The site on this BACK domain-containing protein asks a binder to cover nonpolar surface while satisfying the polar groups around it. Its helices mix aliphatic side chains and tyrosines with glutamines and charges of both signs, and a loop adds a terminal tryptophan. The binder is an antibody Fv. All structures and binding outcomes here are computed, with no experimental measurement behind them.

Target sequence: MDIFQCAEKYGVAQLADQCKREIQDCLQRPFNYIEIFRYSKQIHLEYVYNTTLSIIATEFETVVKNKNFMSLTAEELTIFLQKADSILIDELTLFKTLDKWATAQCKLNDKSPSGEEKRQELGPLLFQVRIPLIPLQTFSDEVVGTGLLTNHEQLTLFKYYSGVKKSATSVCGFSLKPRRQKIEEGRWKSPKKRSYIANW

Starting Fv: VH: EVQLVESGGGLVQPGGSLRLSCAASGFTFRIYDMNWVRQAPGKGLEWVGQIRNRANRYTTHYAESVKGRFTISRDDSKNSLYLQMNSLKTEDTAVYYCARRAILWRALDYWGQGTTVTVSS VL: DIVMTQTPLSLSVTPGQPASISCKSSQSLVDKDGHNFLNWVLQKPGQSPQRLIYEVSKRFSGVPDRFSGSGSGTDFTLKISRVEAEDVGVYYCMQVVDGPTFGQGTKLEIK

Here is the predicted structure of the unmutated complex.
């Protein structure tokens, strides 16, 4: 089902239950998540918007493979990554994805995708990657060569990897906090408190 | 063609345990909240509990009559819903249905065929 | 818990005649946005329950237009304009404001 057809058919201000049925069908296919997110905002459906955003966060590994991912604006990507602890993605995969996204943004702005230009496109988004959680060997092999980190950041991270344990929450602004992980047998790790929406 | 197929029902003694399963097909299971509803012989429907989808962190809610004794779980990789029933009582005798909650409405839009649990001495 | 009370508990109807089922809740089913969270479920003889109506009056796909729901707040009604043989079964109202609860059921039979 084309979500665009649904929005046109029922108009933005008069969402009918038929349009909700069509959106529910579109949510069966992950390639629609970014489009549903965008159009739920356009048609002012707060419940659909928040539901889709929650799905995007927990299925982020699939979302980053979507062909429309590189077309996300920095604002849209910031909204997705605001779910920091709830995003289920491997840190190296997130880093590589942001590197690819930054490369695409450089090309869209007629810039060479140098480390510095990519870093400028990312801005605060770079610090959404929890680089200290990446194993040292992988950091050396796959992160350093991208040019996204300053020499100071690289040196400080290498000292962290090889140094005495420190009681810090971050290294050069990169968080040490583990993300929520896949939990035992189809269960989610308990949040510290109940969800704001606790109804059926 | 949404399908929900329950299994694992049977005869069990009071105080015993039983685990029910519900196999789902024809839809993307991981994005739906799932429910258990039961019906005692000759009686009406009684909601047992719900497990939320992955995006809502699999949180569970239970009817007061089963709280502390029953545990709902799911395995999205197997498209399966489970009900672990412990400390069973004769009043737990019922047909147990799994039911899917619609994503965008408050409604159970598809129901399985049910599996029968009999708690008897 | 929200208590749902159905009347009558049993109803015997000549084919082609109307039927009406009342459902009353112990508290309002209206949310802050004006939606009434009352559903109707049908269980035909020997079958599992099936969806019928949501949000008081909205029919699920495939439900004949002879079924209509009305009401608000605490008082709700399901009407069948012309009962057919296939309509036999037990009708439950169901609140979905919080942990769902069902009415006792109304058994519809053909005379």
């Amino acid at each position: 089902m084309d979500i665009f057809q649904c929005a046109e058919k029922y108009g933005v201000a008069q969402l009918a239950d038929q349009c909700k049925r069509e959106i529910q069908d579109c949510l069966q296919r992950p390639f629609n998540y970014i489009e549903i997110f965008r159009y739920s905002k356009q048609i002012h459906l707060e419940y659909v918007y928040n539901t889709t955003l929650s799905i995007i966060a927990t299925e982020f590994e699939t979302v980053v493979k979507n062909k429309n991912f590189m077309s996300l604006t920095a604002e849209e990507l910031t909204i997705f990554l605001q779910k920091a602890d709830s995003i289920l993605i491997d840190e190296l995969t997130l880093f590589k994805t942001l590197d690819k996204w930054a490369t695409a943004q450089c090309k869209l702005n007629d810039k060479s995708p140098s480390g510095e230009e990519k870093r400028q496109e990312l801005g605060p988004l770079l610090f959404q990657v929890r680089i200290p959680l990446i194993p040292l060997q992988t950091f050396s092999d796959e992160v350093v060569g991208t040019g996204l980190l300053t020499n100071h950041e690289q040196l400080t991270l290498f000292k962290y990897y090889s140094g005495v344990k420190k009681s810090a929450t971050s290294v050069c602004g990169f968080s040490l906090k583990p993300r929520r992980q896949k939990i035992e047998e189809g269960r989610w790790k308990s949040p510290k408190k109940r969800s704001y929406i606790a109804n059926w | 063609e949404v399908q929900l197929v329950e299994s694992g029902g049977g005869l069990v003694q009071p105080g015993g345990s039983l685990r029910l399963s519900c196999a789902a097909s024809g839809f993307t299971f991981r994005i739906y909240d799932m429910n258990w509803v039961r019906q005692a012989p000759g009686k009406g429907l009684e909601w047992v509990g719900q497990i939320r989808n992955r995006a809502n962190r699999y949180t569970t809610h239970y009817a007061e009559s089963v709280k502390g004794r029953f545990t709902i779980s799911r395995d999205d990789s197997k498209n399966s819903l489970y009900l672990q029933m412990n400390s069973l009582k004769t009043e737990d005798t019922a047909v147990y249905y799994c039911a899917r909650r619609a994503i965008l409405w408050r409604a159970l839009d598809y129901w399985g065929q049910g599996t029968t649990v009999t708690v008897s001495s | 818990d929200i208590v749902m009370t159905q009347t009558p508990l049993s109803l015997s109807v000549t084919p082609g005649q109307p039927a009406s089922i009342s459902c009353k809740s112990s508290q309002s089913l209206v949310d802050k946005d004006g939606h009434n969270f009352l559903n109707w479920v049908l269980q035909k003889p020997g079958q599992s329950p099936q969806r019928l109506i949501y949000e008081v009056s909205k029919r699920f796909s495939g439900v004949p237009d002879r079924f209509s729901g009305s009401g608000s707040g605490t008082d709700f009604t399901l009407k069948i304009s012309r009962v057919e043989a296939e309509d036999v079964g037990v009708y439950y109202c169901m609140q979905v404001v919080d942990g769902p609860t069902f009415g006792q059921g109304t058994k519809l039979e053909i005379k």

Numbering is sequential along each chain and follows no antibody scheme. H: and L: mark the binder's heavy and light chains, and unprefixed residues belong to the target. Each candidate is built on and compared with the best design so far, called the parent sequence.

The first candidate changes H:Ile31 to Phe in CDR-H1, and is predicted to show stronger binding than the starting Fv. The isoleucine rests against Leu27, whereas the phenylalanine reaches Gln28, Tyr33, Ile55 and Glu59. In CDR-H3, H:Arg101 gains a hydrogen bond to Tyr47 and the H:Leu104 backbone gains one to Lys20, while H:Ile103 leaves Leu27. The broader ring probably covers this helical surface more fully. The substitution is carried forward.

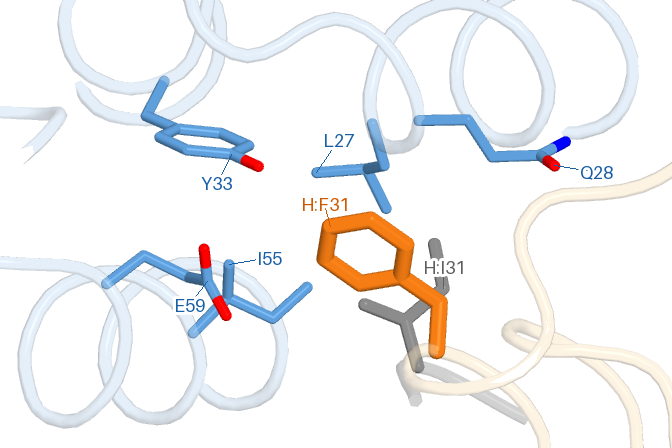
H:Ile31 to Phe, with the old side chain in gray, the new one in orange, and target residues Leu27, Gln28, Tyr33, Ile55 and Glu59 in blue. The close-ups each come from a single predicted structure, whose polar contacts are dashed; a bond that most other predictions lack is treated as absent in the text.

Following H:Arg101 to Gln in CDR-H3, the binder is predicted to hold the target far less tightly. The arginine lies against Trp200 and hydrogen bonds to its backbone and to Tyr47. With glutamine, no reliable binding geometry emerges. A shorter, neutral side chain plausibly cannot bridge the helix and the terminal residue. The arginine stays.

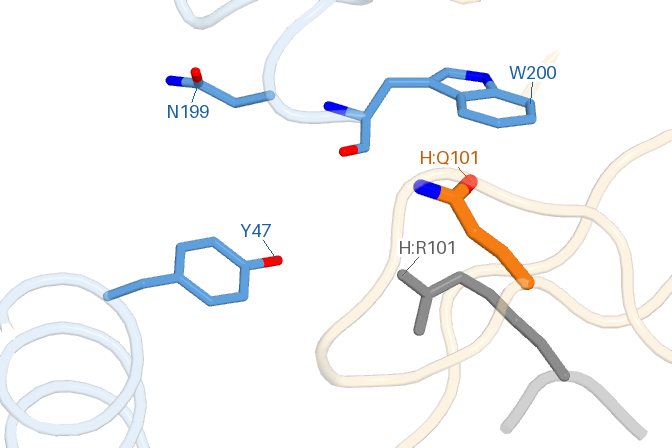
H:Arg101 to Gln, shown with Tyr47, Asn199 and Trp200.

What L:Pro100 to Trp in CDR-L3 does to predicted binding is leave it about as it is. Either residue contacts Trp200. That target side chain gains packing from H:Trp47 and H:His61, but loses contact with H:Leu108 and its hydrogen bonds to H:Asn35 and H:Gln50. The exchanges appear to cancel, and the proline is kept.

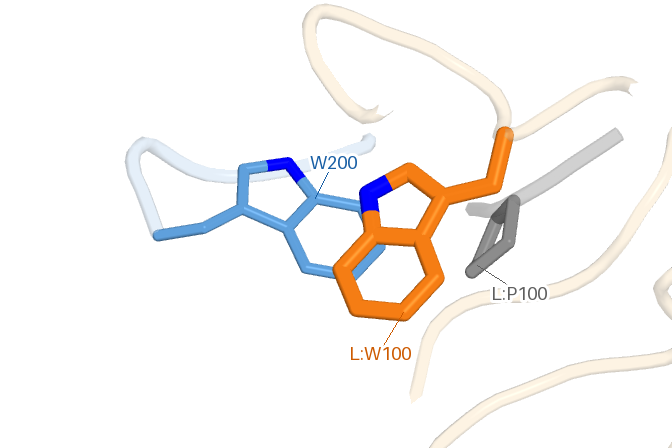
L:Pro100 to Trp, shown with Trp200.

The L:Asp98 to Arg variant, also in CDR-L3, is expected to bind on par with the parent sequence. The aspartate only grazes Trp200, and the arginine is similarly peripheral to Ile197, Ala198 and Trp200. H:Tyr58 picks up Ile183, and L:Val97 forms a main-chain hydrogen bond with Trp200, without evident benefit. Charge seems to matter little at this edge, and the substitution is dropped.

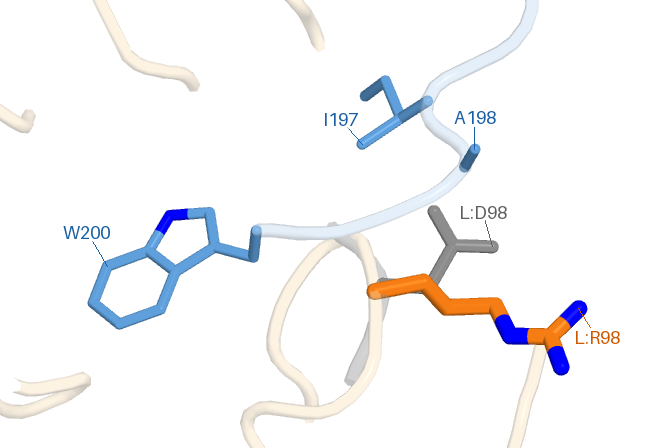
L:Asp98 to Arg, shown with Ile197, Ala198 and Trp200.

Following H:Trp105 to Tyr in CDR-H3, the Fv is expected to bind less tightly. The indole lies across Lys20, Arg21 and Gln24. Tyrosine keeps the basic residues but loses Gln24, and the hydrogen bond from the H:Leu104 backbone to Lys20 disappears. A new salt bridge between L:Glu55 and Lys20 does not compensate. The phenol may seat the loop less well against this helix, and it is not adopted.

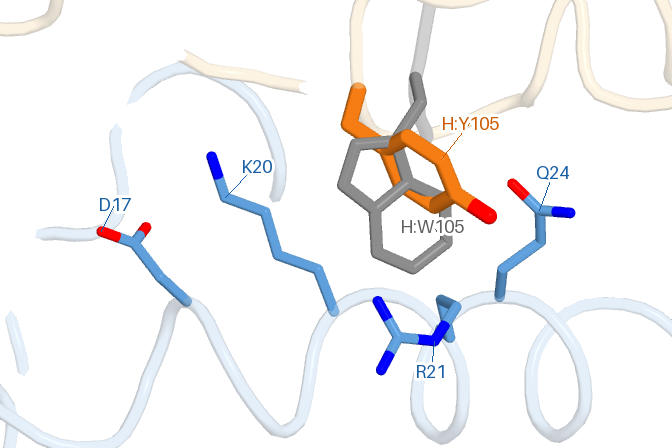
H:Trp105 to Tyr, shown with Asp17, Lys20, Arg21 and Gln24.

What H:Asp109 to His does to modelled binding is weaken it. The aspartate, at the base of CDR-H3, makes only marginal contact with Gln24, yet the histidine variant cannot be placed on the target with confidence. Direct contacts do not explain this, though a role in supporting the loop is possible. The aspartate remains.

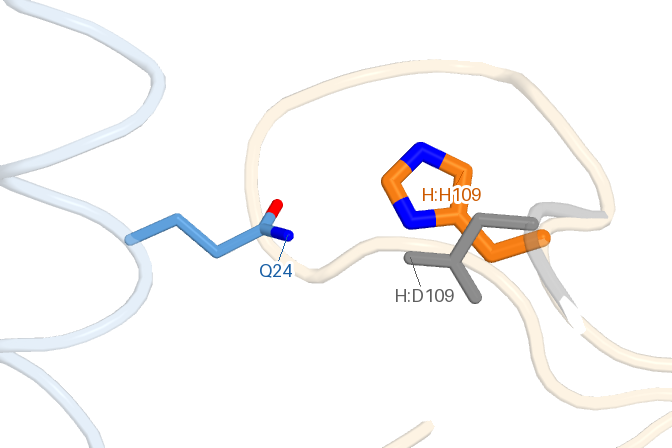
H:Asp109 to His, shown with Gln24.

The H:Ala102 to Tyr variant in CDR-H3 is expected to show far weaker binding than the parent sequence. The alanine just brushes Gln24, and with tyrosine the complex has no dependable arrangement. Light contact need not mean spare room: a large ring here probably crowds the helix or distorts the loop. Alanine is retained.

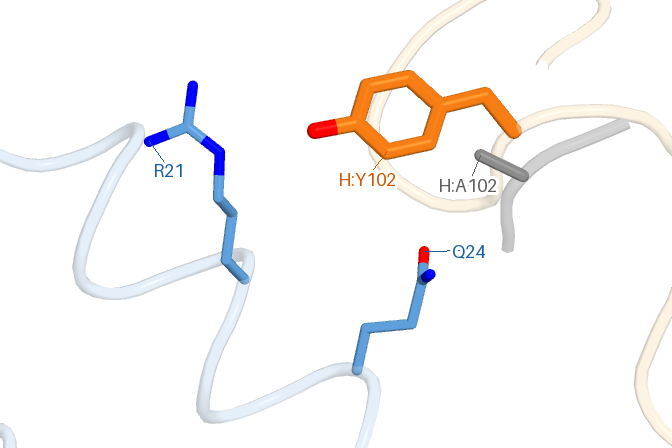
H:Ala102 to Tyr, laid onto the parent's pose and shown with Arg21 and Gln24.

Following H:Arg101 to Lys and H:Ala102 to Gly in CDR-H3, together with L:Val96 to Ala in CDR-L3, the Fv is predicted to bind less tightly. In the parent sequence, H:Arg101 and L:Val96 both lie against Trp200, and H:Ala102 skims Gln24. The variant has no well-defined bound position. Lysine keeps the charge but lacks the guanidinium, glycine adds flexibility, and alanine offers less nonpolar surface. Any of these could contribute, and none is carried forward.

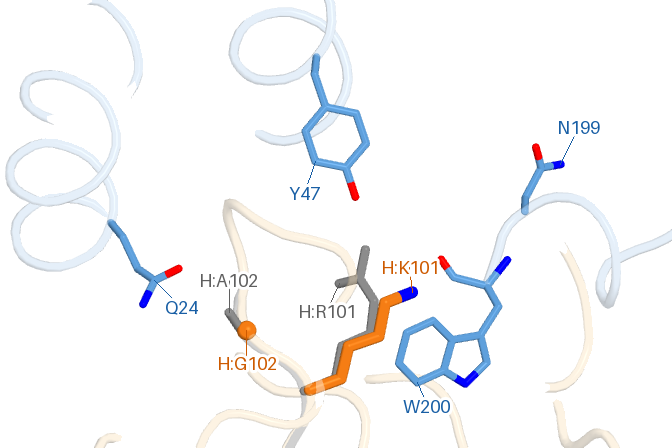
H:Arg101 to Lys and H:Ala102 to Gly, laid onto the parent's pose and shown with Gln24, Tyr47, Asn199 and Trp200.

What H:Trp105 to Phe does to predicted binding is strengthen it. The phenyl ring preserves the contacts with Lys20, Arg21 and Gln24. Meanwhile L:Lys32 gains a salt bridge to Glu46, and L:Glu55 no longer sits near the like charge of Asp17. Since tyrosine fares worse in the same background, its hydroxyl is a likelier liability than its smaller ring. This candidate becomes the parent sequence.

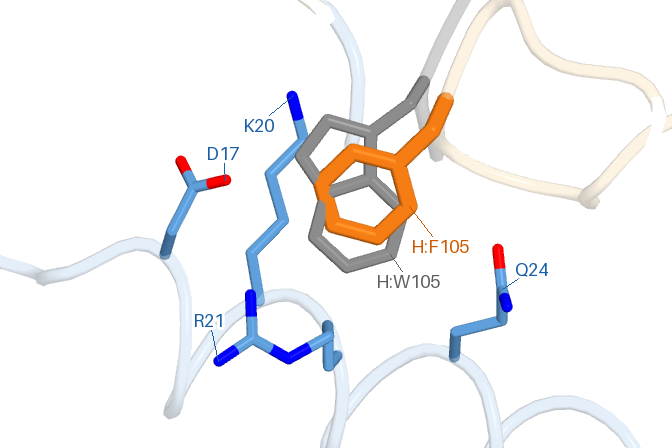
H:Trp105 to Phe, shown with Asp17, Lys20, Arg21 and Gln24.

The variant combining H:Arg52 to Lys in CDR-H2 with H:Leu104 to Phe and H:Phe105 to Trp in CDR-H3 is predicted to show far stronger binding than the parent sequence. H:Arg52 hardly reaches Asn199, and the lysine likewise only skirts Ala198, Asn199 and Trp200. H:Phe104 takes the leucine's place among Lys20, Ile23, Gln24, Tyr47, Val48 and Thr51, without its Leu27 contact or its backbone hydrogen bonds to Lys20 and Gln24. The restored H:Trp105 keeps Lys20 and Arg21 but trades Gln24 for packing and a hydrogen bond with Asp17.

Elsewhere, H:Phe31 and H:Tyr32 move their packing from Gln28 to Leu27 and Gln24 respectively, H:Tyr58 meets Trp188, and H:Gln50 loses its hydrogen bond to Trp200. One reading is that H:Phe104 fills the space between the helices better and positions the neighboring indole toward Asp17. No substitution can be credited alone, however, and all three are carried forward.

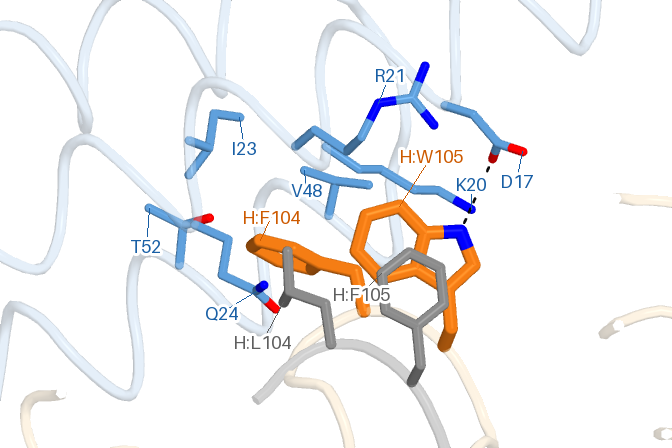
H:Leu104 to Phe and H:Phe105 to Trp, shown with Asp17, Lys20, Arg21, Ile23, Gln24, Val48 and Thr52.

Following H:Arg54 to Val in CDR-H2, the Fv is expected to bind about as tightly as the parent sequence. A salt bridge to Glu59 gives way to packing against Thr58, and H:Arg57 loses touch with Trp188. The salt bridge appears dispensable, perhaps because H:Arg30 also pairs with Glu59. The parent sequence stands.

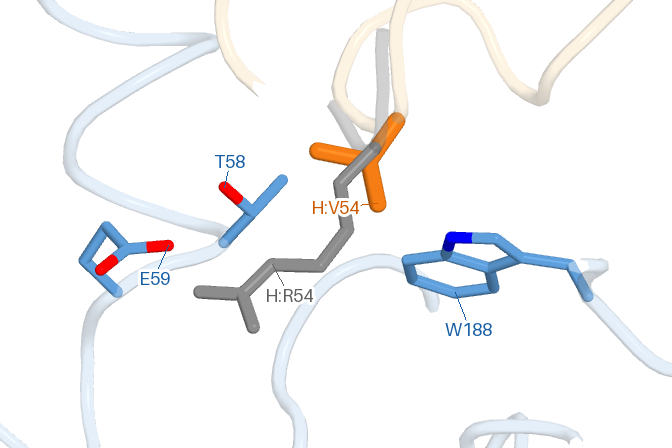
H:Arg54 to Val, shown with Thr58, Glu59 and Trp188.

What L:Val97 to Ile in CDR-L3 does to computed binding is leave it essentially unchanged. The valine sits at the fringe of Asn199 and Trp200, and the isoleucine makes no persistent target contact. Packing against Asp17 passes from L:Tyr54 to L:Lys58. The extra carbon apparently finds nothing to cover, so valine stays.

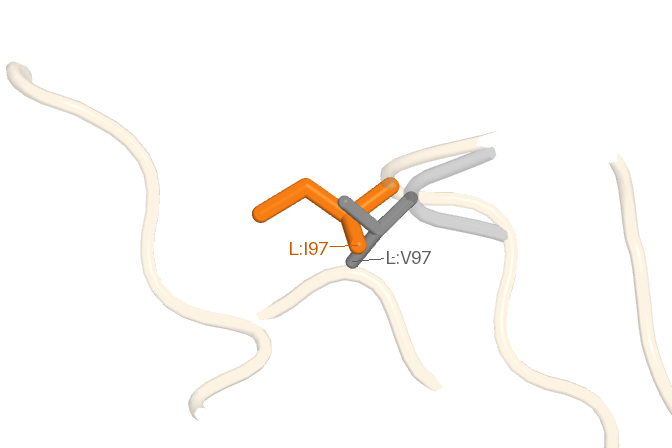
L:Val97 to Ile, with no target residue close enough to be drawn.

The H:Arg54 to Lys variant is predicted to show binding on par with the parent sequence. Lysine keeps the salt bridge to Glu59 and adds contact with Thr58. The Fv shifts, however, with H:Arg57 and H:Tyr58 leaving Trp188 and L:Tyr54 losing its packing against Asp17. Taken with the valine result, this suggests a tolerant position. Arginine is kept.

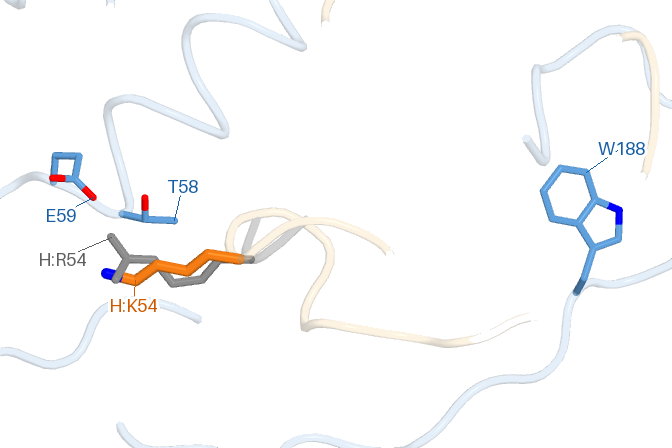
H:Arg54 to Lys, shown with Thr58, Glu59 and Trp188.

Following H:Ile103 to Thr in CDR-H3, the binder is predicted to grip the target far less tightly. The isoleucine nestles against Gln24 and Ile55 while its backbone hydrogen bonds to Gln24 and Tyr47. The threonine variant yields no trustworthy bound structure. Threonine keeps the branching but is smaller and polar, so it probably loses the packing that holds this backbone in place. Isoleucine remains.

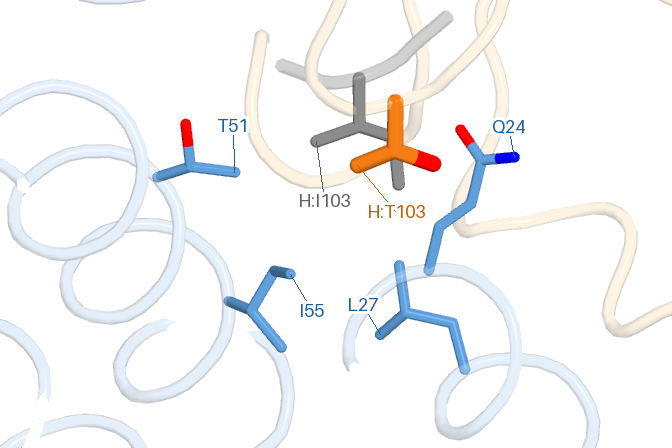
H:Ile103 to Thr, shown with Gln24, Leu27, Thr51 and Ile55.

What H:Arg57 to Trp in CDR-H2 does to predicted binding is leave it much as it is. The arginine touches Trp188 but sits near the like charge of Arg194, whereas tryptophan lies against Ser86 and Arg180. Relief from repulsion and the new contacts may simply offset the loss of Trp188. The substitution is not kept.

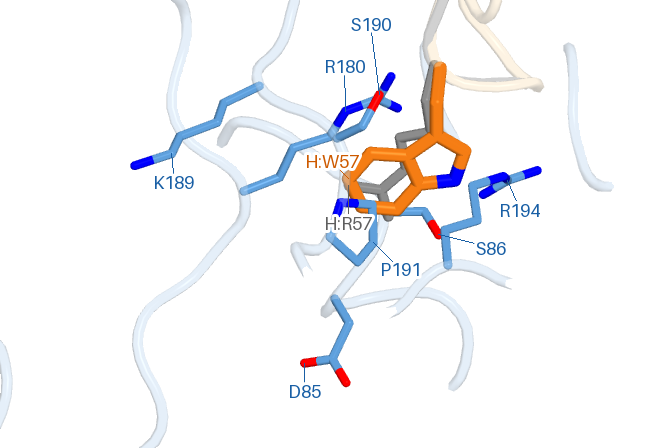
H:Arg57 to Trp, shown with target residues including Asp85, Ser86, Arg180 and Arg194.

The best design overall is the candidate that combines H:Arg52 to Lys, H:Leu104 to Phe and H:Phe105 to Trp. Because that tryptophan restores the starting residue, the net differences are H:Phe31, H:Lys52 and H:Phe104. Its modelled interface is confident, and its predicted binding is far stronger than that of the starting Fv.

Final Fv: VH: EVQLVESGGGLVQPGGSLRLSCAASGFTFRFYDMNWVRQAPGKGLEWVGQIKNRANRYTTHYAESVKGRFTISRDDSKNSLYLQMNSLKTEDTAVYYCARRAIFWRALDYWGQGTTVTVSS VL: DIVMTQTPLSLSVTPGQPASISCKSSQSLVDKDGHNFLNWVLQKPGQSPQRLIYEVSKRFSGVPDRFSGSGSGTDFTLKISRVEAEDVGVYYCMQVVDGPTFGQGTKLEIK

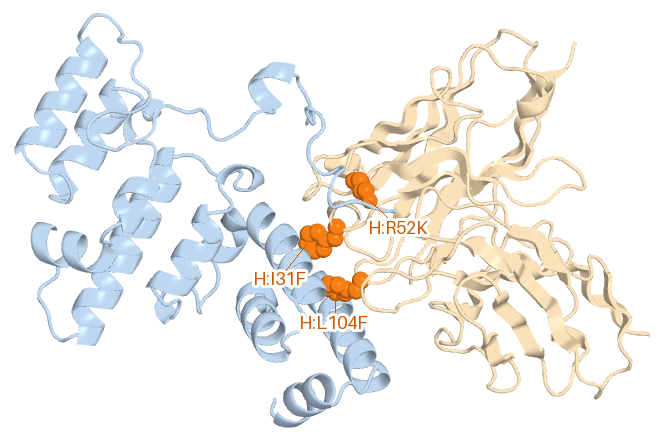
The whole final complex, with the target in pale blue, the binder in pale orange and the side chains that differ from the start as orange spheres.

The predictions favor a binder that presents nonpolar and aromatic side chains to the target's helices. That means phenylalanine at H:31 near Tyr33 and Ile55, and isoleucine at H:103 with its backbone bonded to Gln24 and Tyr47. The best combination pairs H:Phe104 with H:Trp105, alongside H:Lys52, although phenylalanine is preferred at H:105 in the background of H:Leu104 and H:Arg52. Trp200 forms a second anchor, enclosed by residues of both chains, where arginine at H:101 is strongly favored over glutamine. At the rim, H:Arg30 and L:Lys58 meet the charges of Glu59 and Asp17.

The predictions argue against a bulky ring at H:102, a small polar residue at H:103, tyrosine at H:105 and histidine at H:109. The substitutions tried at H:54, H:57, L:97, L:98 and L:100 make little computed difference, so those positions appear to offer latitude that CDR-H3 does not.